Mutations in a minibinder designed against a VRR-NUC domain-containing protein

A glutamate stood out from a helix of the target, a VRR-NUC domain-containing protein from Bacillota, at the edge of a patch of isoleucines and leucines. An 85-residue minibinder was modelled against this site, with its second helix lying across the patch. Nothing was tested at the bench, and all structures and effects on binding were computed.

Target sequence: MAARSKKPKAATPKESEIRAQVKEFLQWQGWFVFYHLQGLGSYPGLPDMQAVKDGRTIYIEIKRPGGRQSPKQKKFQQDLEVAGGIYILARNIDILKSLI

Starting binder sequence: QEYDEDEAYEEAREVAEEKANDKLDAYRNGKGRGYSKSIYFAYIESRAVQVGYDYLGDEYPDIDEDLLEEVIKRIIKRIDELLAQ

Modelled complex:
Amino acid sequence: MAARSKKPKAATPKESEIRAQVKEFLQWQGWFVFYHLQGLGSYPGLPDMQAVKDGRTIYIEIKRPGGRQSPKQKKFQQDLEVAGGIYILARNIDILKSLI
Amino acid sequence: QEYDEDEAYEEAREVAEEKANDKLDAYRNGKGRGYSKSIYFAYIESRAVQVGYDYLGDEYPDIDEDLLEEVIKRIIKRIDELLAQ
């Protein structure tokens, strides 16, 4: 009866883990998903990935709980939304379950 | 030192819900043409939750991560209820 020595385990998942879960979930739901590369020459504030299904595109930024966007990411989101695009900031897959 | 969960929730919920209502009104007035309801509603929830996180980060610095997660979970539930009307 000594199973109470378990350490607190609410470790925050890494962004890379959340990113992979989101990509896998959307792919399982039939979306065409690919990562954006960051680097010299990439558009400033480009989100982590893009997903396309039935001619519709959404842009997805991944953050761990409590993570904040950079100024460039906020600017990108603003510009995208003004142009009529869809930007989703996901901290886990739950926000995306309605896209089934 | 230690923040009150109910107070943090009510404050962040107010701004998150305001954002959700603004976007829902825009949707009902023709914004988001060309996107399914499910896509646009996911967008609305995402924006409202984003506002909640930003508010708590600004007004509740050093908030305990477990408390932050609980407050956000309550906001998500409230936004889901709003969108189900």

In the starting model, binder Y43 and R47 met the glutamate, target E81. The early turns of helix 2 covered target I86, I88, I95 and L99, while its later turns faced the polar target residues Q69, Q77, R68 and R91. Each mutant was made from, and compared with, the best design at that point, called the parent. All mutations were in the binder.

1. Y53W replaced a tyrosine late in helix 2 that lay against target G66 and R91. Applied to this binder, the mutation was predicted to be detrimental to binding, and the parent was kept. The tryptophan held those contacts and reached target R68, but binder Q50 came away from target L89. The larger ring may have gained its reach at the cost of a neighbour's fit.

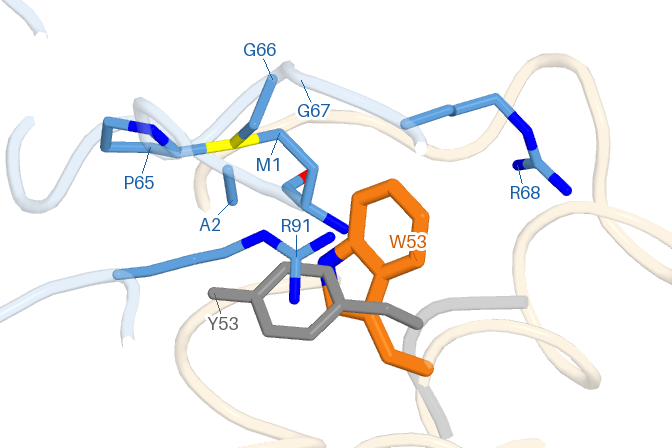
Y53W beside target G66, R68 and R91, with the old side chain in gray, the new one in orange and target residues in blue. These views use one predicted model apiece and draw its polar contacts as dashes; the text follows the consensus of the predictions, so the two can differ.

2. A42Y enlarged a helix 2 alanine that rested against target L99. Carrying it, the binder was predicted to be much weaker than the parent. The model could no longer place it reliably on the target, perhaps because a rigid ring did not fit where the helix ran so close to the surface.

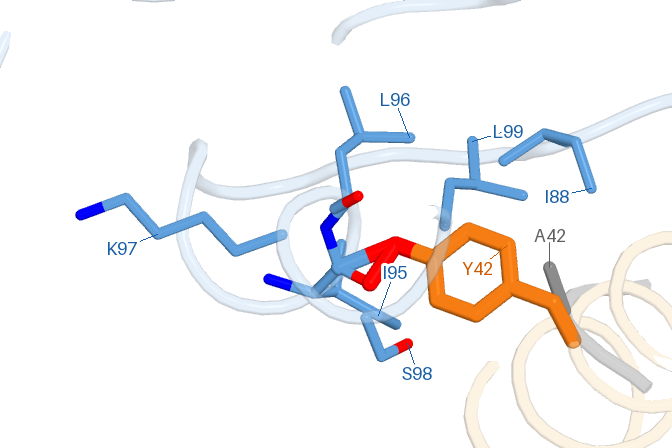
A42Y with target I88, I95 and L99.

3. S46P removed a mid-helix serine that touched target I88 and I95 and hydrogen-bonded to the backbone of target L89. Relative to the parent, it was computed to disfavor complex formation strongly. No dependable binding arrangement emerged. Proline lacks both the hydroxyl and the backbone NH of serine, so it probably gave up the bond to the target and distorted the helix as well.

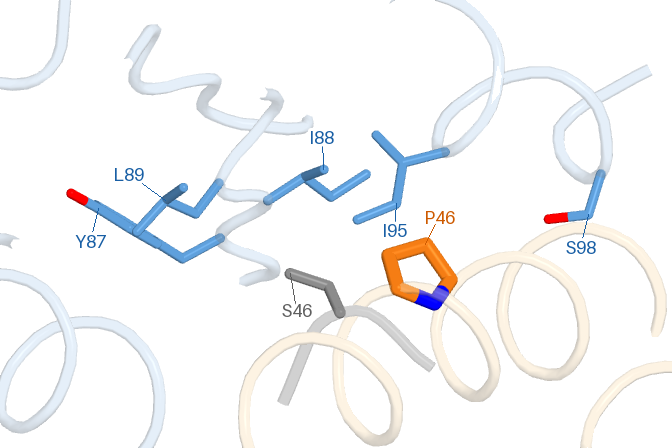
S46P with target I88, L89 and I95.

4. A42E changed the alanine next to target L99, and L68M changed a helix 3 leucine that only grazed target G66. Taken as a pair, they appeared in the model to disfavor binding. E42 stayed against target L99 and hydrogen-bonded to target S98, while M68 settled against target P65 and G66. These added contacts did not explain the decline, although placing a carboxylate beside hydrophobic residues may have carried a cost.

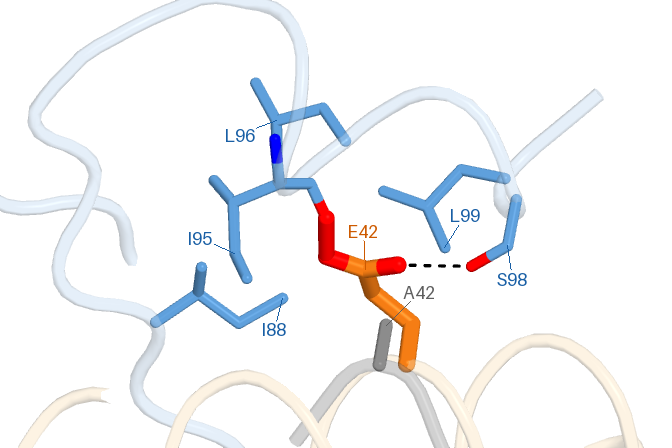
A42E with target I95, S98 and L99.

5. S38D put a charge near the start of helix 2, where the serine had only brushed target S98 and L99. It was predicted to be neutral for binding and was not carried forward. The aspartate remained equally peripheral, which suggested that the target asked little of this side chain.

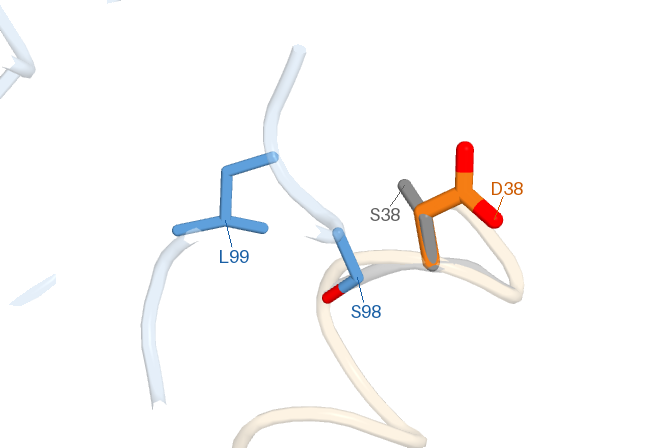
S38D with target S98 and L99.

6. A42M altered the alanine against target L99, while Q50L replaced a glutamine that hydrogen-bonded to target Q69 and Q77 and leaned on target L89. With both, the binder was expected to be far weaker than the parent. Its position on the target became uncertain. Leucine could not make the glutamine's hydrogen bonds, and methionine may have crowded the helix, but the two effects could not be separated.

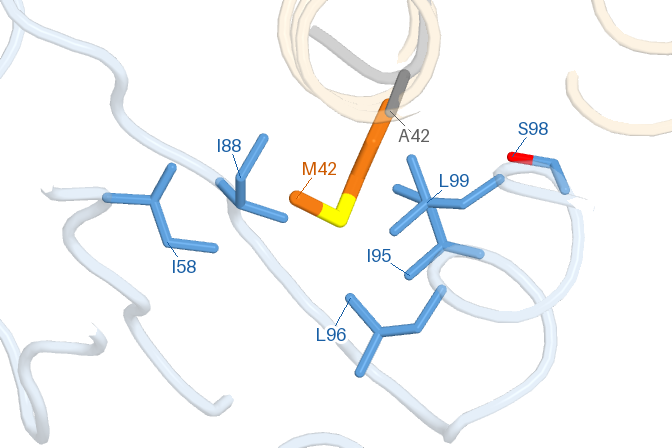
A42M with target I88, I95 and L99.

7. Y40F took the hydroxyl from a helix 2 tyrosine lying against target I86, and D54S removed an aspartate, further along the helix, at the fringe of target R68. Relative to the parent, the pair was computed to disfavor complex formation heavily. F40 still met target I86, S54 remained marginal, and binder R47 drew closer to target E81. The contacts offered little explanation, though losing a negative charge near the target arginine may have mattered.

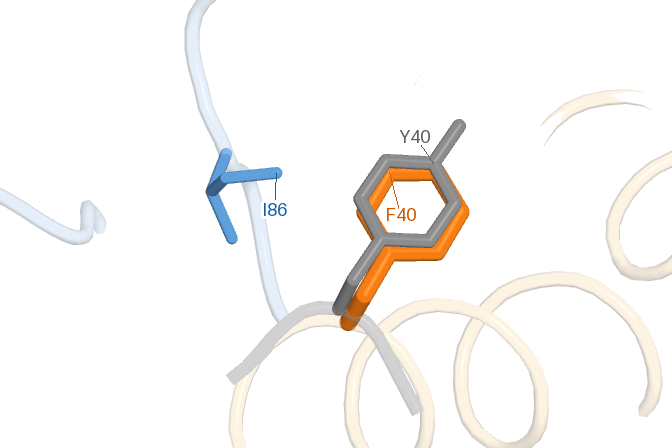
Y40F with target I86.

8. Y43L replaced the tyrosine in the middle of the interface, which hydrogen-bonded to target E81 and lay against both E81 and I86. Taken on its own, it appeared in the model to disfavor binding severely. No trustworthy complex was obtained. Leucine kept the hydrophobic character but had neither a broad ring nor a hydrogen-bond donor in its side chain, and this mixed surface probably called for one or both.

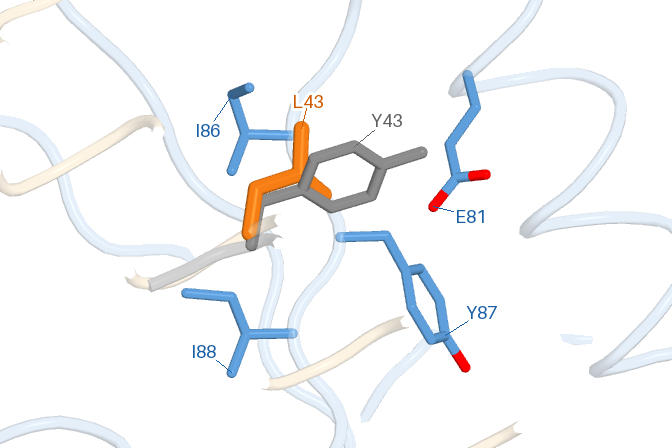
Y43L with target E81 and I86.

9. Q50N shortened by one methylene the glutamine that bonded to target Q69 and Q77 and touched target L89. Applied to this binder, it was predicted to be beneficial, and the mutant became the parent. N50 hydrogen-bonded to target Q69 and R91. Binder R47 now lay against target Q77 and E81, and binder D54 formed a salt bridge with target K74, although binder I39 and A42 eased away from target R56 and L99, respectively. The shorter amide seemed to let the polar end of the helix seat more closely.

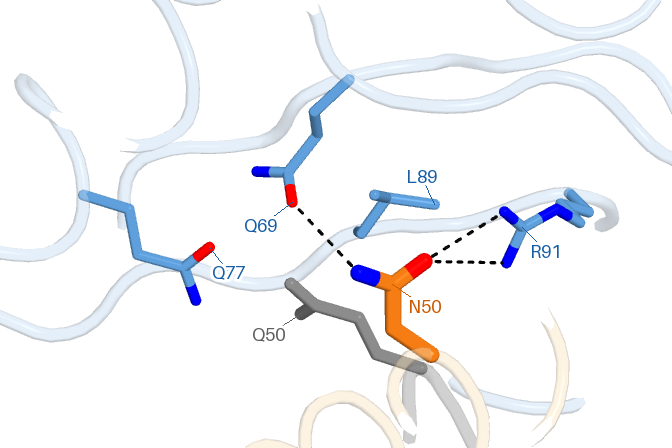
Q50N with target Q69, Q77, L89 and R91.

10. D25N in helix 1 and S36P in the loop before helix 2 changed residues that had no consistent contact with the target. Carrying both, the binder was predicted to be stronger, and it took over as the parent. N25 stayed clear of the target, whereas P36 rested against target R56. Proline may have stiffened the loop while offering a nonpolar surface to the arginine, but a contribution from D25N could not be excluded.

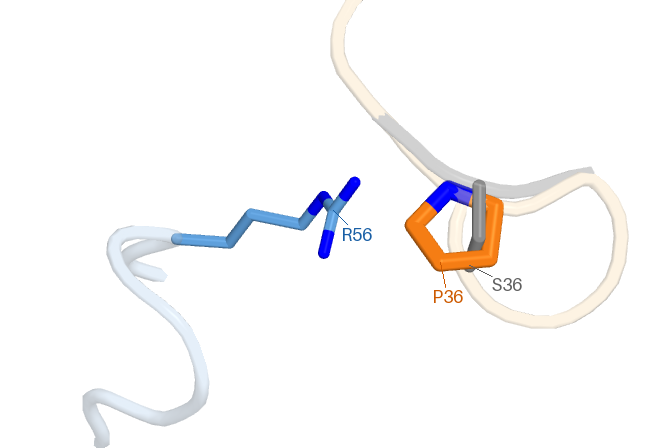
S36P with target R56.

11. I39P replaced an early helix 2 isoleucine nestled among target W31, I86 and L99, and D54K reversed the charge of an aspartate that now bridged target R68 and K74. Relative to the parent, they were computed to disfavor complex formation strongly. The model found no convincing way to dock the binder. Either could have been responsible, since proline withdrew hydrophobic bulk and lysine faced like charges.

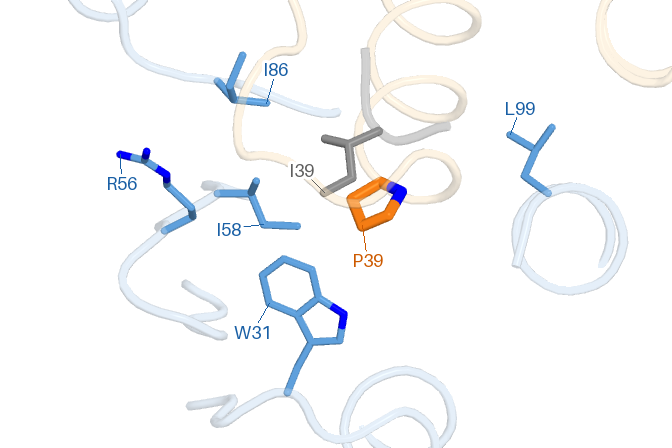
I39P with target W31, I86 and L99.

12. K31R changed a loop lysine that only skimmed target E81, and N50K replaced the asparagine bonded to target Q69 and R91. Taken together, they appeared in the model to disfavor binding greatly. R31 remained marginal, and K50 lay against target Q69 and Q77 without the asparagine's hydrogen bonds. Binder R47 left target Q77, while binder E65 gained a salt bridge with target R64. A long, positive side chain near target R91 seemed the likelier cause.

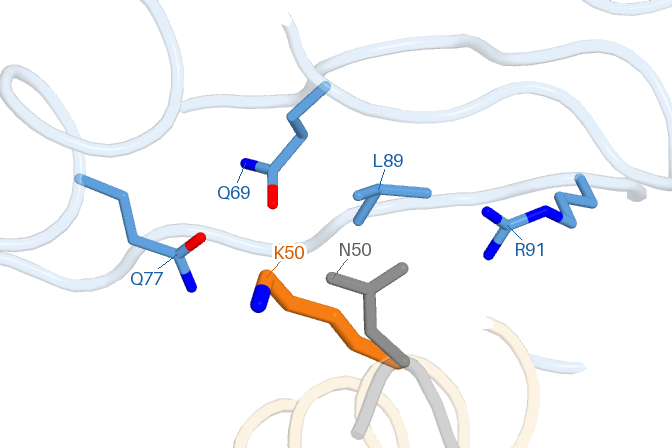
N50K with target Q69, Q77 and R91.

13. P36Q removed the loop proline resting on target R56, and E69F replaced a helix 3 glutamate lying against target P65. The pair was predicted to be detrimental to binding. Q36 scarcely reached target R56, and F69 merely kept the contact with target P65. The result was consistent with a useful role for the proline, although the phenylalanine could also have been at fault.

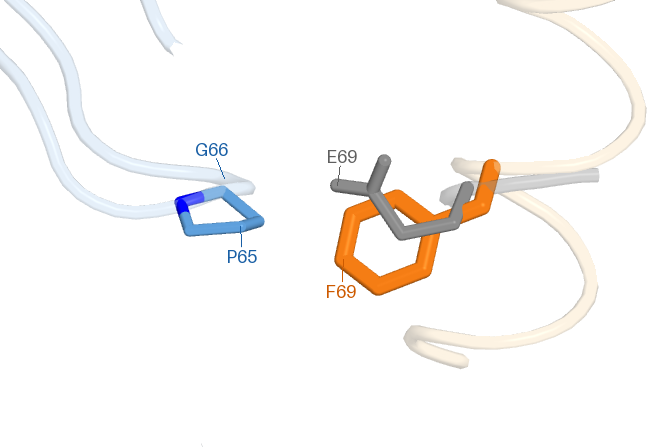
E69F with target P65 and G66.

14. G34E added a side chain to a loop glycine whose backbone hydrogen-bonded to target R56, and I39L changed the branching of the isoleucine among target W31, I86 and L99. With these, the binder was expected to be weaker than the parent. The backbone bond survived, but binder Y35 lost its hydrogen bond to the backbone of target T57. L39 kept target L99 and exchanged W31 and I86 for I58. A poorer hydrophobic fit, or a loop that needed the freedom of glycine, could have accounted for the loss.

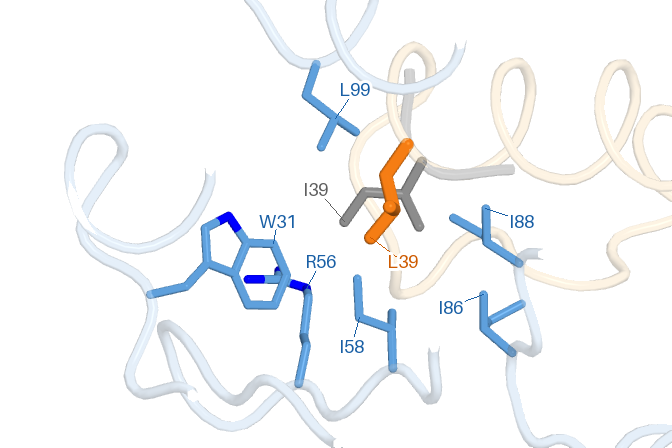
I39L with target W31, I58, I86 and L99.

15. E45D shortened a helix 2 glutamate lying against target I95, and Y53E replaced the ring against target G66 and R91 with an acid. Relative to the parent, they were computed to disfavor complex formation by a wide margin. D45 kept its contact, and E53 touched target G66, bonded to its backbone and formed a salt bridge with target R91. The binder shifted, however, bringing its N50 against target L89 and loosening its R47 from target E81. The new polar bonds apparently did not compensate for the lost ring, the shorter residue 45, or both.

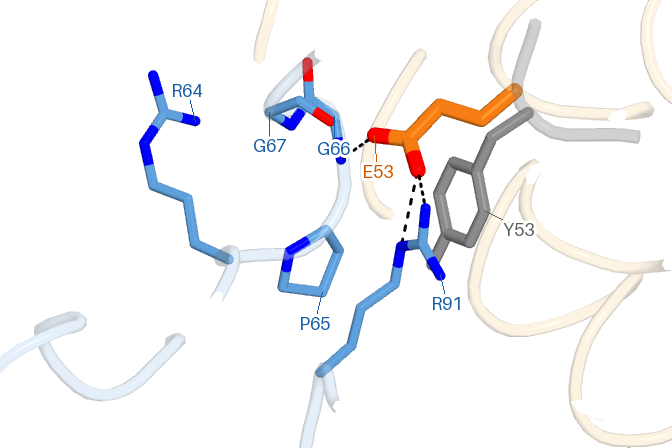
Y53E with target G66 and R91.

16. K23H changed a helix 1 lysine on the outskirts of target E81, and D54N neutralised the aspartate paired with target R68 and K74. Taken together, they appeared in the model to disfavor binding severely. The binder could not be positioned with any certainty. Asparagine is close to aspartate in shape, so the missing charge was the natural suspect, though K23H was never tried alone.

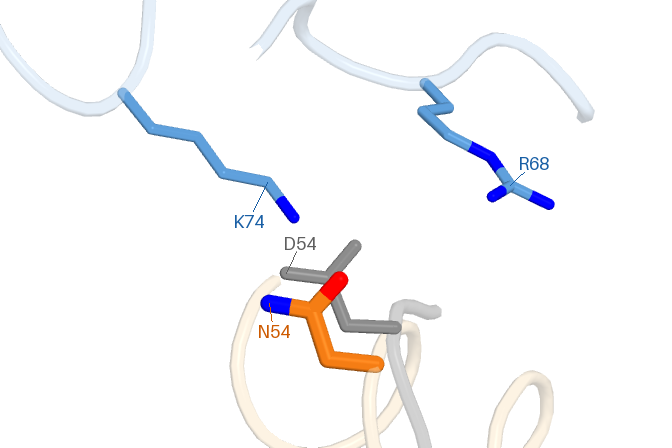
D54N with target R68 and K74.

17. N21R changed a helix 1 residue with no lasting target contact, and Y43W enlarged the ring that bonded to target E81 and lay over it and I86. Applied to this binder, the pair was predicted to be beneficial, and the mutant became the parent. R21 stayed out of the interface, while W43 preserved the tyrosine's interactions. Binder R33 bonded to the backbone of target E81 and touched target G84. Binder Y35 left target R56 and T57 to bond with the backbone of target G84, and binder Y40 left target I86. The indole, which offers both a broad face and a donor, may have prompted this rearrangement, but its effect was not isolated.

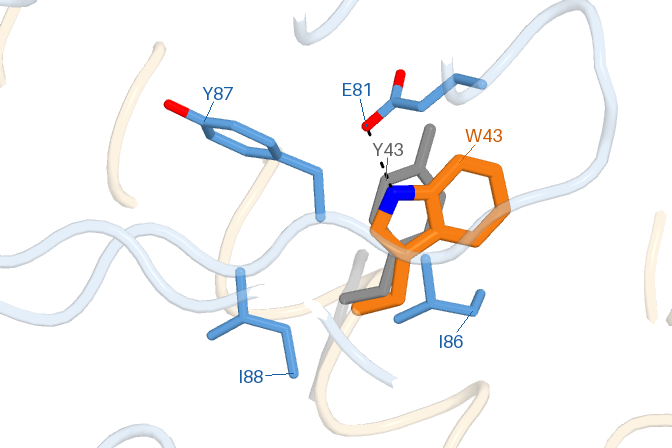
Y43W with target E81 and I86.

18. S38N changed a serine whose backbone now hydrogen-bonded to target S98, and R47K replaced the helix 2 arginine in a salt bridge with target E81. Carrying both, the binder was predicted to be weaker than the parent. N38 engaged target S98 more fully, K47 kept the salt bridge, and binder D66 reached target K9, but binder R33 lost its hold on target E81 and G84. Since position 38 had tolerated aspartate, the lysine was perhaps the likelier cause, supporting the arrangement around the glutamate less well than arginine.

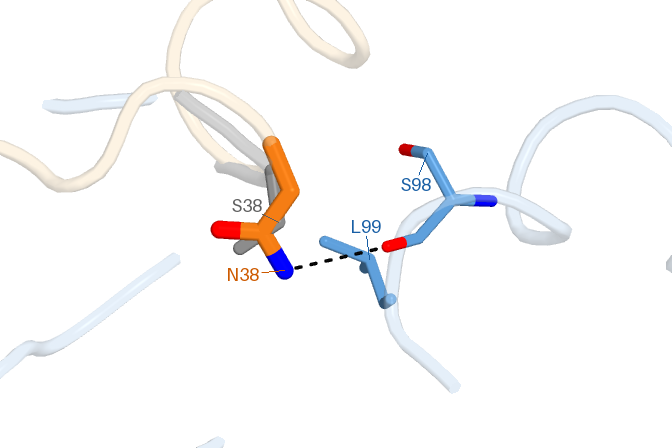
S38N with target S98 and L99.

19. G34Q replaced the loop glycine bonded through its backbone to target R56, and S46A removed the hydroxyl from the serine that touched target I88 and bonded to the backbone of target L89. Relative to the parent, they were computed to disfavor complex formation strongly. Q34 kept the backbone bond, and A46 still met target I88 but no longer bonded to L89. Binder R33 also released target E81 and G84, and binder E45 lost a salt bridge with target K97. The missing hydroxyl and a more constrained loop were both plausible causes.

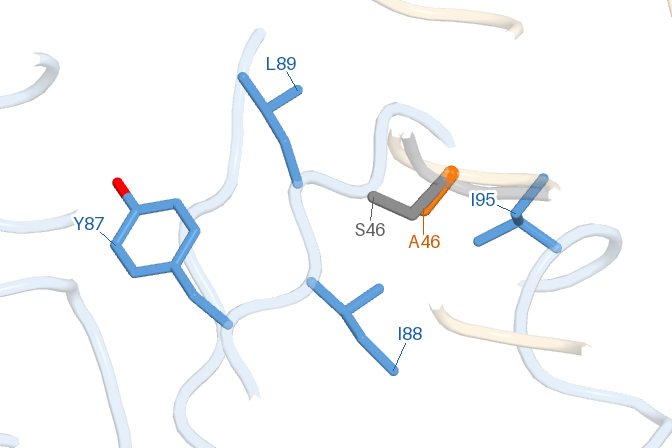
S46A with target I88 and L89.

The best design overall was mutant 17, which carried N21R, D25N, S36P, Y43W and Q50N. It was predicted to bind far better than the starting design, and its interface was modelled with confidence.

Final binder sequence: QEYDEDEAYEEAREVAEEKARDKLNAYRNGKGRGYPKSIYFAWIESRAVNVGYDYLGDEYPDIDEDLLEEVIKRIIKRIDELLAQ

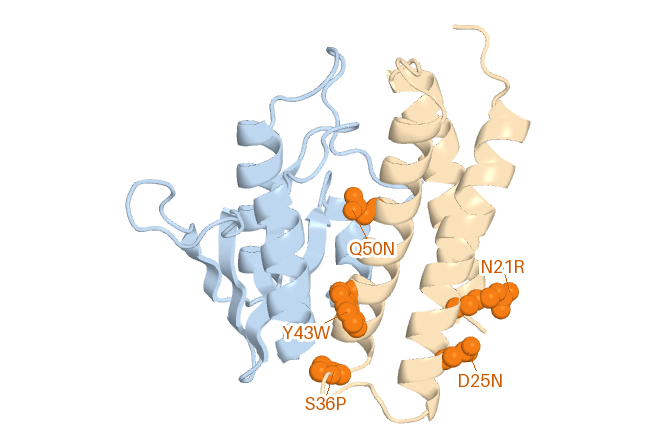
The final complex, with the target in pale blue, the binder in pale orange and side chains that differ from the start as orange spheres.

For this target, the predictions favored a binder whose second helix carried the interface. At its centre, they favored an aromatic hydrogen-bond donor at position 43, spanning target E81 and I86, with arginine at 47 pairing with the same glutamate. Over the hydrophobic patch they favored isoleucine at 39, a small alanine at 42, and serine at 46 to reach the backbone of target L89. At the polar end they favored a short amide at 50 for target Q69 and R91, tyrosine at 53 against target G66 and R91, and a negative charge at 54 for target R68 and K74. In the preceding loop, glycine at 34 and proline at 36 were preferred beside target R56.

The predictions argued against proline at 39 or 46, larger residues at 42, leucine at 43, leucine or lysine at 50, and any loss of the acid at 54. Many of these preferences came from paired mutations and were correspondingly less certain. Extra contacts alone were a poor guide, since several mutants gained them and were still predicted to bind more weakly.